# Fitting a minibinder to a bacterial phenylalanyl-tRNA synthetase alpha subunit

The site on this target, a bacterial phenylalanyl-tRNA synthetase alpha subunit, mixes oily and polar chemistry. Across a helix, a strand and a loop, leucines lie among charged side chains and backbone groups. A binder has to cover the leucines without leaving their polar neighbours short of hydrogen-bond partners.

The target sequence: MQETGLEAELYFLNHYKNIKTFSNGHLKDMRLFGDGYDFYIQTNKQAFLVEVKGIRDKQGALRLTQKEYDQAQAYSHDYVLVVVLNLSEKPYLLSIANPLKHLEFKVCERKQKSILEYHLIGQIK

The starting 65-residue binder: QTALEMLEEHGDRFTLKQLEALVDMFTELLNQRDLSDSDRSADAQMITAIIEIYKRKRRRERRQQ

This is the structural model for those sequences.
Amino acid sequence: MQETGLEAELYFLNHYKNIKTFSNGHLKDMRLFGDGYDFYIQTNKQAFLVEVKGIRDKQGALRLTQKEYDQAQAYSHDYVLVVVLNLSEKPYLLSIANPLKHLEFKVCERKQKSILEYHLIGQIK
Amino acid sequence: QTALEMLEEHGDRFTLKQLEALVDMFTELLNQRDLSDSDRSADAQMITAIIEIYKRKRRRERRQQ
Repeated sequence: MQETGLEAELYFLNHYKNIKTFSNGHLKDMRLFGDGYDFYIQTNKQAFLVEVKGIRDKQGALRLTQKEYDQAQAYSHDYVLVVVLNLSEKPYLLSIANPLKHLEFKVCERKQKSILEYHLIGQIK
Repeated sequence: QTALEMLEEHGDRFTLKQLEALVDMFTELLNQRDLSDSDRSADAQMITAIIEIYKRKRRRERRQQ
């Protein structure tokens, strides 16, 4: 079902210490709680809420759930969107703090469940 | 048998709370300073497997309510 998401999360767990912002951080796995982010990383300077998305190619579409969007809005620079690109070949990380400042999303309603989603306008690359 | 194989075969026997505790335990192992790349990969795989079992079990319990 969400094999691409799991691959990205595994890649992140194996490589997050290569991201300078996270290199000295203590990681908590938050994936059980459904709170709009996957990982919590405490560094000496601050705590980060990290959401991980996976893309099989070097570019693609992104979506945020309502909870993910709300947390990104509430925590601004403390919320980091990590995109693992190129999962089909040699993956690499793209790290975007305060993603709502740097990316433009449109709201989309799933009428069957009255659930809102936020779709990136354009493609992440 | 490996711990991952035993978890995959018998994971449904753990409660949701026990699975949460296991995630916490393996996450602390992942945070160790001298962790090799191989051990990090193994710990990451274990945590992710526990998460999958937890989510499957939680969905099943919601449907029964």

All structures and effects on binding here were computed, so they are informed guesses rather than measurements.

The binder's helix 2 initially lay along the target's strand and loop, while helix 3 ran from the target's helix to that same loop. Each candidate was made from the incumbent, the best design so far, and compared with it. Target residues are labelled as such below; all others belong to the binder.

## Helix 2 and the target strand

V23S appeared to be neutral for predicted binding. In helix 2, valine had rested against target D29 and L32, whereas the smaller, polar serine found no lasting partner. That contact was evidently dispensable, but with nothing gained, the starting design remained the incumbent.

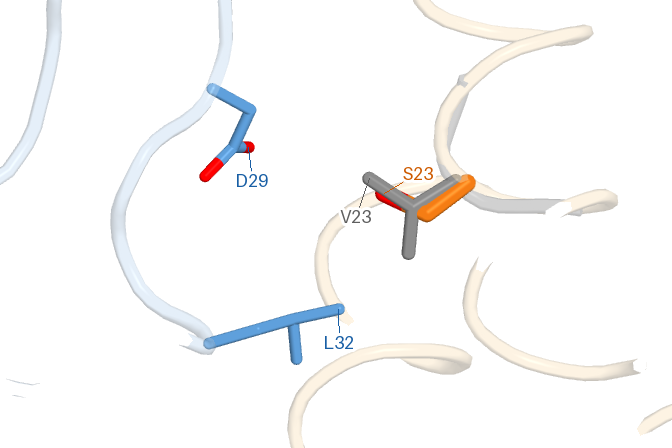
V23S beside target D29 and L32, with the old side chain gray, the new one orange and target residues blue. In every panel, a dashed line is a polar contact in that particular model; only those that persist from model to model count as bonds in the text.

When E28D/N31Y/E52Q was introduced, the prediction was much looser binding. E28 and N31 had both hydrogen-bonded to target H26, N31 also to the backbone of target L27, and E52 had touched target L6. The candidate could not be placed reliably, and the loss could not be assigned to any one mutation.

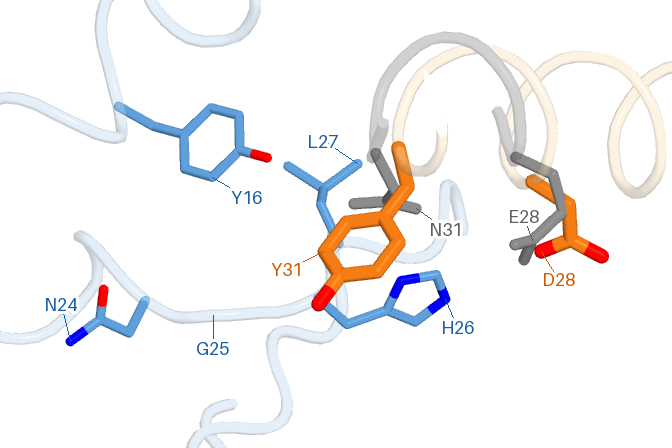
N31Y and E28D with target Y16, N24, G25, H26 and L27.

Relative to the incumbent, N31E greatly weakened the predicted association. This single change was enough to leave the binding mode unresolved. Asparagine's short amide can both donate and accept hydrogen bonds, which probably suited target H26 and the backbone of target L27. Glutamate is longer, charged and unable to donate.

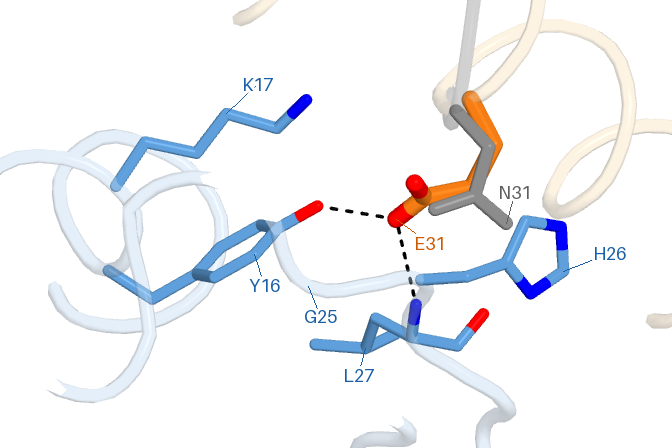
N31E with target Y16, K17, G25, H26 and L27.

E28R/K55F appeared to compromise binding severely in the model. R28 did not replace the glutamate's hydrogen bond to target H26. The binder sat differently, and position 55 in helix 3, which had only grazed target R31, now lay against target A47, F48, L49, Y75 and D78. The phenylalanine may have favored this other patch, but its new contacts did not make a better design.

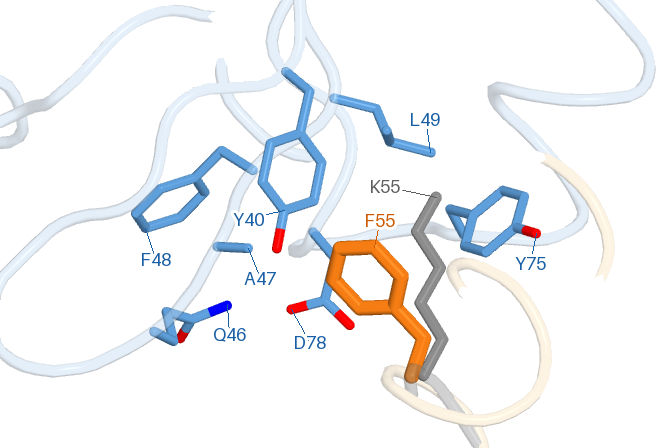
K55F near target Y40, Q46, A47, F48, L49, Y75 and D78, with the old binder laid onto the new pose.

## Helix 3 and the target loop

With I51V introduced, the prediction was tighter binding. Both side chains nestled against target R31 and L32, so the contacts alone did not explain the gain. Valine keeps isoleucine's branched, hydrophobic character with one carbon fewer, and perhaps fitted the loop more comfortably. This candidate became the incumbent.

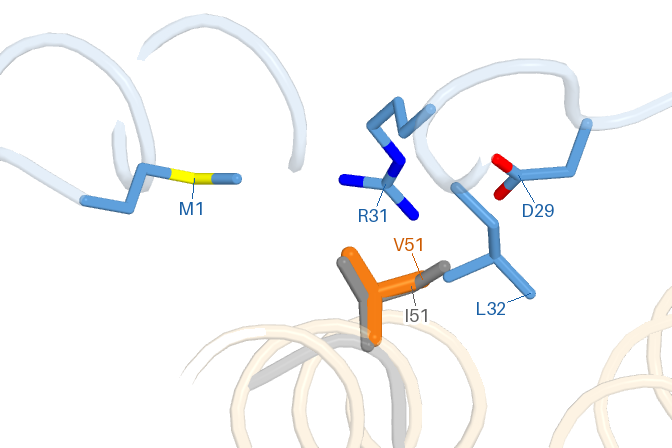
I51V with target M1, D29, R31 and L32.

## Across the target helix and strand

Against the new incumbent, R40K/S41A sharply weakened the modelled association. Yet K40 still leaned on target N14, A41 kept the backbone hydrogen bond to that residue, and I47 gained contact with target D29. These contacts offered no explanation for the loss, which came from two seemingly conservative changes in helix 3.

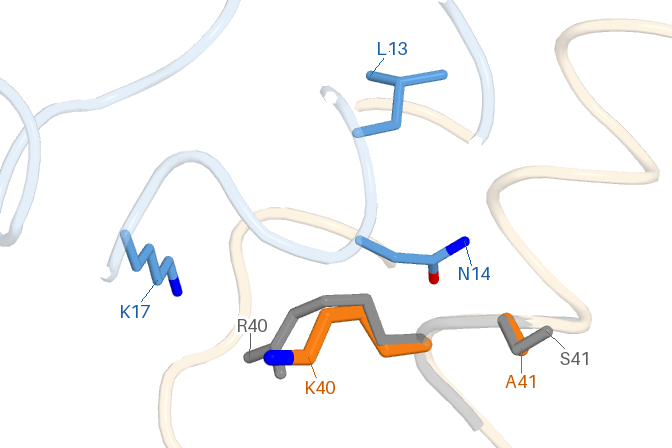
R40K and S41A with target L13, N14 and K17.

N31L/E52L was predicted to impair binding badly. No dependable complex emerged. Leucine is close to asparagine in size but cannot make its hydrogen bonds to target H26 and L27, a plausible cause of the loss. The simultaneous change at position 52, beside target L6, could also have contributed.

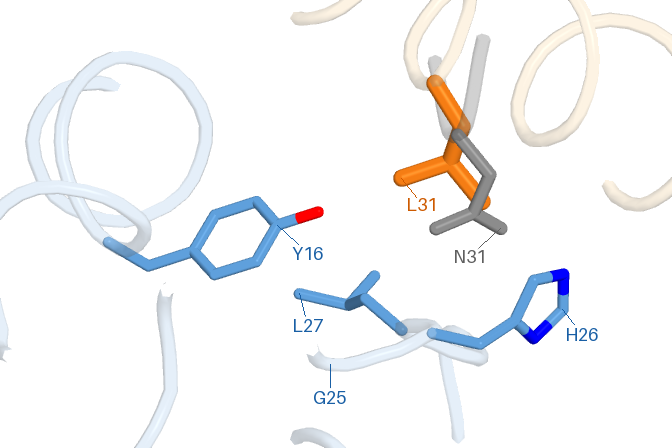
N31L with target Y16, G25, H26 and L27.

Introducing A44D/K55M gave far looser predicted binding. A44 had sat against target L13 and K55 against target M1, but the candidate had no well-defined position. Pressing a carboxylate against a leucine would cost it water without supplying a partner, so A44D was a reasonable suspect, although it was not tested alone.

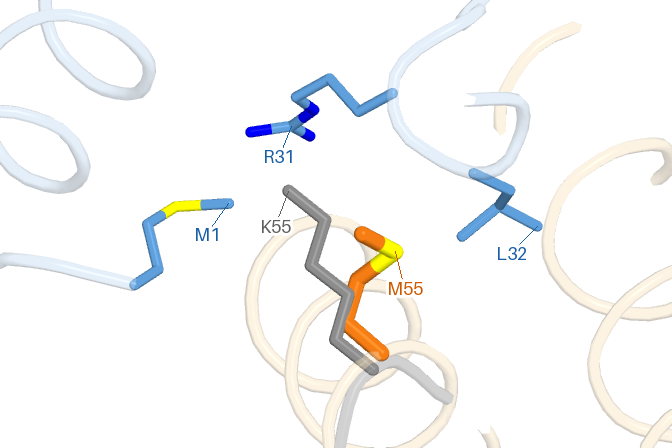
K55M with target M1, R31 and L32, the variant laid onto the earlier design's pose.

Compared with the incumbent, V23Y/L30Y/N31L greatly weakened the computed association. The model could not settle on a placement. V23 had met target D29 and L32, and L30 had brushed target L13, Y16 and L27. Two tyrosines may have crowded this face of helix 2, though losing the N31 hydrogen bonds might have been enough by itself.

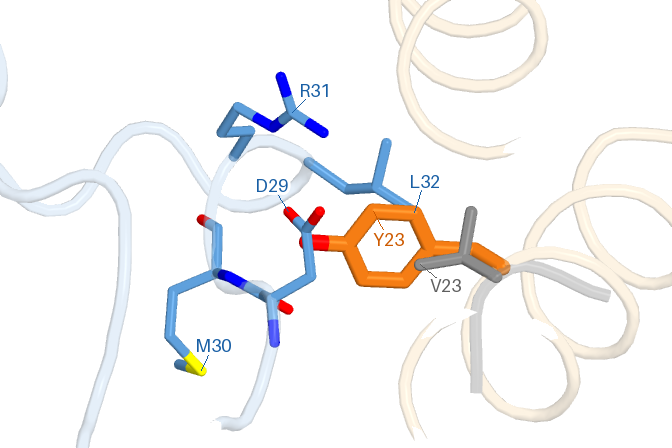
V23Y with target D29, M30, R31 and L32, the variant laid onto the earlier design's pose.

## Helix 3 between the target helix and loop

D24E/L30I/T48N appeared to leave predicted binding about the same. Position 24 stayed clear of the target, and position 30 stayed at its fringe. T48 had touched target L10 and hydrogen-bonded to target R31; N48 kept that bond and reached the backbone of target L6. Q45 took over contact with target L10, and N31 gained a hydrogen bond to target Y16. The extra bonds brought no net benefit, and the incumbent stood.

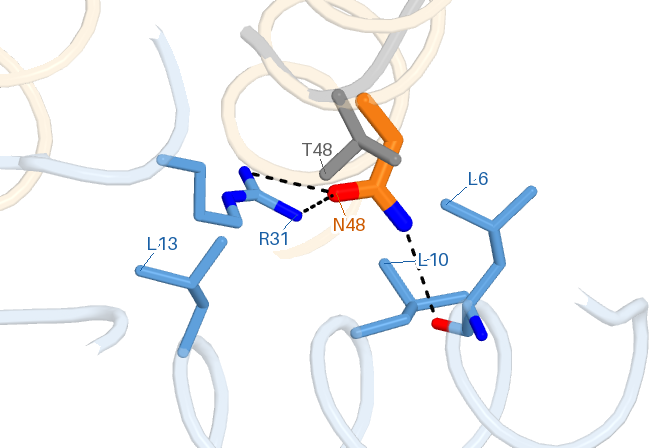
T48N with target L6, L10, L13 and R31.

When V51M/E52K was introduced, the model gave looser binding. M51 still met target R31 and L32, and K52 still met target L6. Elsewhere, L30 gained contact with target Y16, but V23 lost target L32, and the hydrogen bonds from S41 to target N14 and from T48 to target R31 disappeared. The longer methionine may have nudged the binder out of place, consistent with valine's earlier advantage over isoleucine.

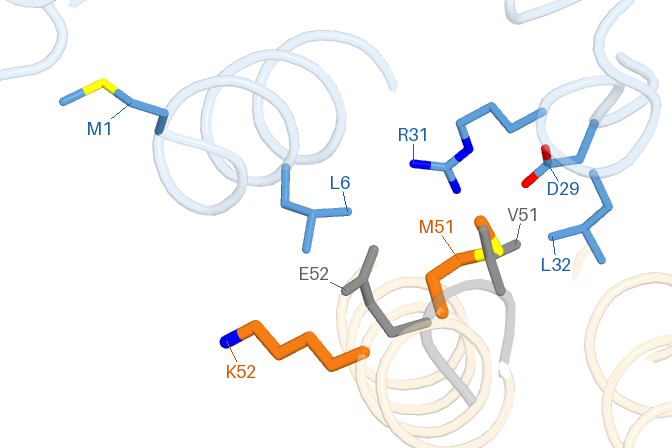
V51M and E52K with target M1, L6, D29, R31 and L32.

## Positions 40 and 41 against the target helix

Relative to the incumbent, R33E/S41N strengthened the predicted association. Position 33, in a binder loop, had no stable target contact before or after. N41 kept serine's backbone hydrogen bond to target N14 and added side-chain bonding and close contact there, while I47 gained contact with target D29. Pairing amide with amide was the likelier source of the gain, though the charge reversal at 33 could have helped. Both mutations were carried forward.

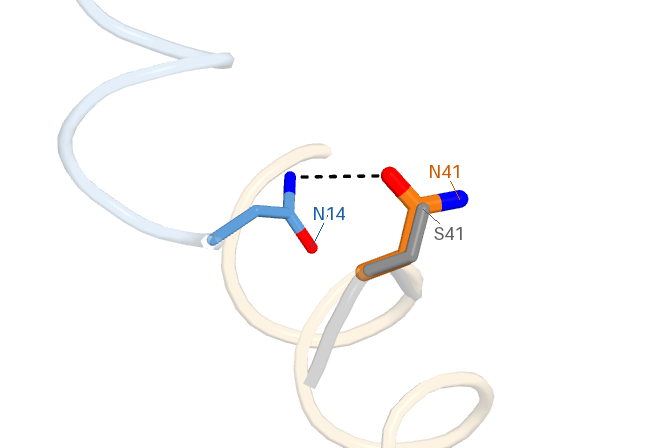
S41N with target N14.

R40Y appeared to compromise modelled binding heavily. Arginine had lain along target N14 and K17, despite sharing the lysine's positive charge. Tyrosine turned to target L13, touching it and hydrogen-bonding to its backbone, and Q45 met target L10. However, E28 lost its bond to target H26, N31 lost side-chain contact with target L27, and N41 lost its backbone bond to target N14. Relieving the apparent repulsion seemed to cost the fit of both helices.

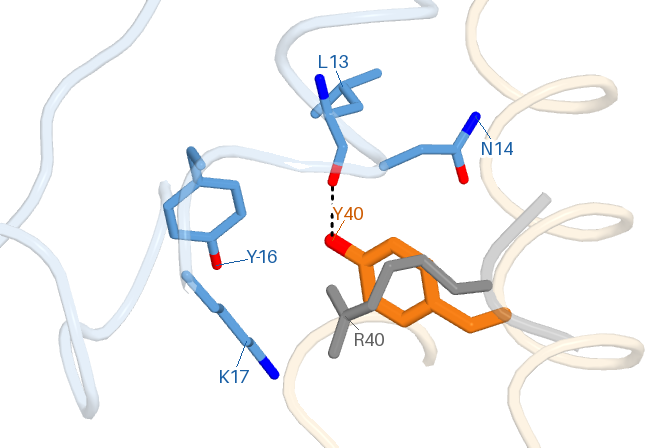
R40Y with target L13, N14, Y16 and K17.

## The faces of helices 2 and 3

With V23A/L30V/T48N, predicted binding held steady. The smaller A23 and V30 only skimmed their former partners, target L32 and Y16 respectively, and I47 lost target D29. N48 again bridged target R31 and the backbone of target L6, with Q45 covering target L10. Gains and losses may have cancelled, or each may have been small. The incumbent was kept.

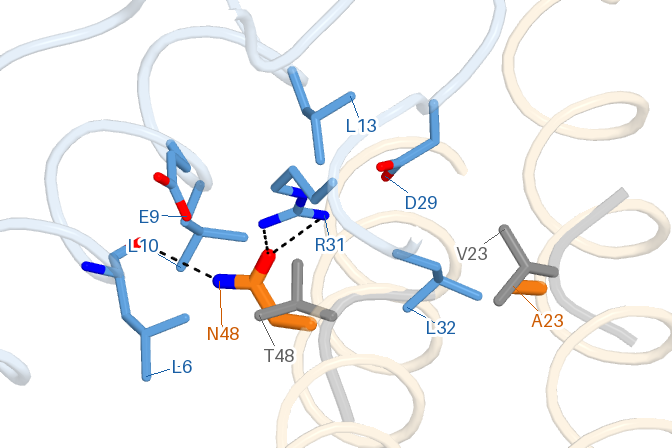
T48N and V23A with target L6, E9, L10, L13, D29, R31 and L32.

Against the incumbent, N31Y/K55Y greatly weakened the computed association. Y31 still touched target H26 but made none of asparagine's hydrogen bonds, and R40 lost contact with target K17. Y55 engaged target R31 and bonded to its backbone, and Q45 met target L10. These additions apparently could not make up for what was lost at the strand.

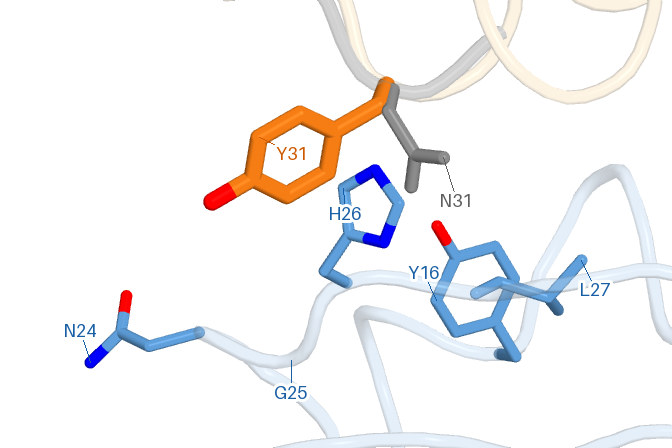
N31Y with target Y16, N24, G25, H26 and L27.

E20A/A44M was predicted to damage binding severely. E20 in helix 2 had rested on target L32 and A44 on target L13, and the candidate yielded no trustworthy arrangement. With both aspartate and methionine at 44 appearing in much poorer candidates, limited room there was a plausible inference, although each came with a second mutation.

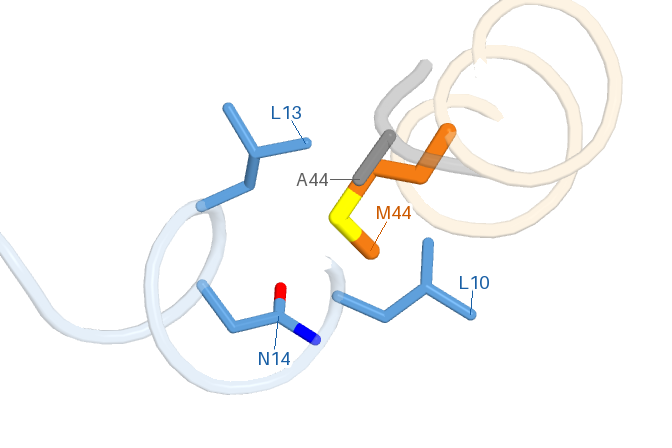
A44M with target L10, L13 and N14.

Introducing N31D/V51A led to much looser predicted binding. Again the binder's position was left uncertain. Aspartate has nearly asparagine's shape but trades its hydrogen-bond donor for a negative charge, suggesting that shape alone did not satisfy target H26 and L27. Alanine may also have been too small to cover target R31 and L32.

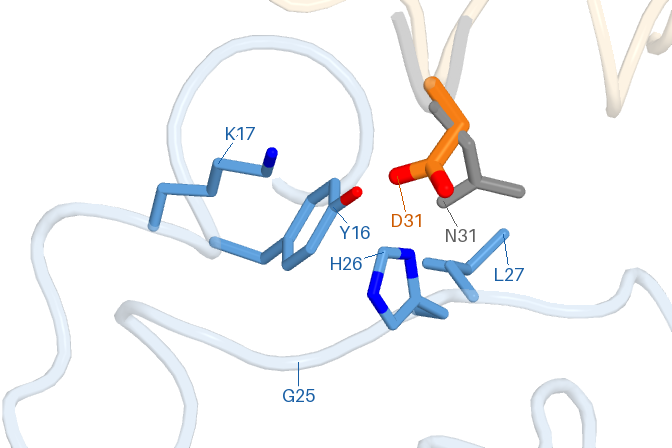
N31D with target Y16, K17, G25, H26 and L27.

Relative to the incumbent, I47L/T48N/E52K strengthened the modelled association. L47 touched target D29 more lightly than isoleucine had, and K52 largely withdrew from target L6. N48 lay against target L6 and linked its backbone to target R31, while Q45 covered target L10. T48N had appeared in two neutral candidates and E52K in a poorer one, so the gain may have depended on I47L or on the combination. All three were kept.

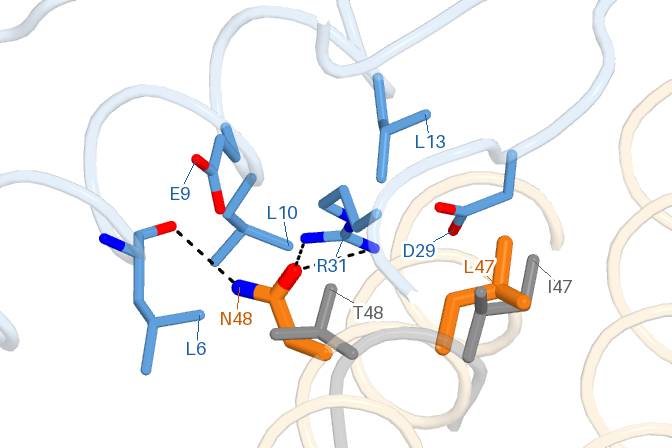
T48N and I47L with target L6, E9, L10, L13, D29 and R31.

## What this target wants from a binder

That last candidate was the best overall. It carried R33E/S41N/I47L/T48N/I51V/E52K and was predicted to bind far better than the starting design, with a confidently modelled interface.

The final sequence: QTALEMLEEHGDRFTLKQLEALVDMFTELLNQEDLSDSDRNADAQMLNAIVKIYKRKRRRERRQQ

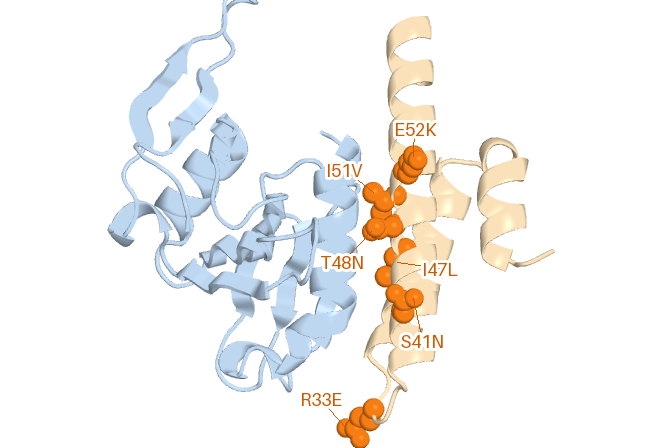
The whole final complex, with the target pale blue, the binder pale orange and side chains that differ from the start as orange spheres.

At the target's strand, the predictions favored a short, neutral amide at binder position 31, bonding to target H26 and the backbone of target L27. Every candidate that replaced N31 fared far worse. E28 and T27 supported this patch, though neither was tested alone.

Along the target's helix, they favored arginine at 40 beside target N14 and K17, asparagine at 41 paired with target N14, and a small alanine at 44 against target L13. Asparagine at 48 bridged target L6 and R31, with Q45 on target L10, but improved on threonine only in company with L47 and K52.

At the target's loop, they favored a compact hydrophobic valine at 51, with E20, V23 and Y54 also surrounding target L32. Positions 23 and 30 tolerated smaller side chains.

The changes to avoid, on these predictions, were replacing N31, putting tyrosine at 40 and, less certainly, adding bulk or charge at 44, length at 51 or an aromatic ring at 55. New contacts were a poor guide whenever they came at the expense of the hydrogen bonds to the target's strand and helix.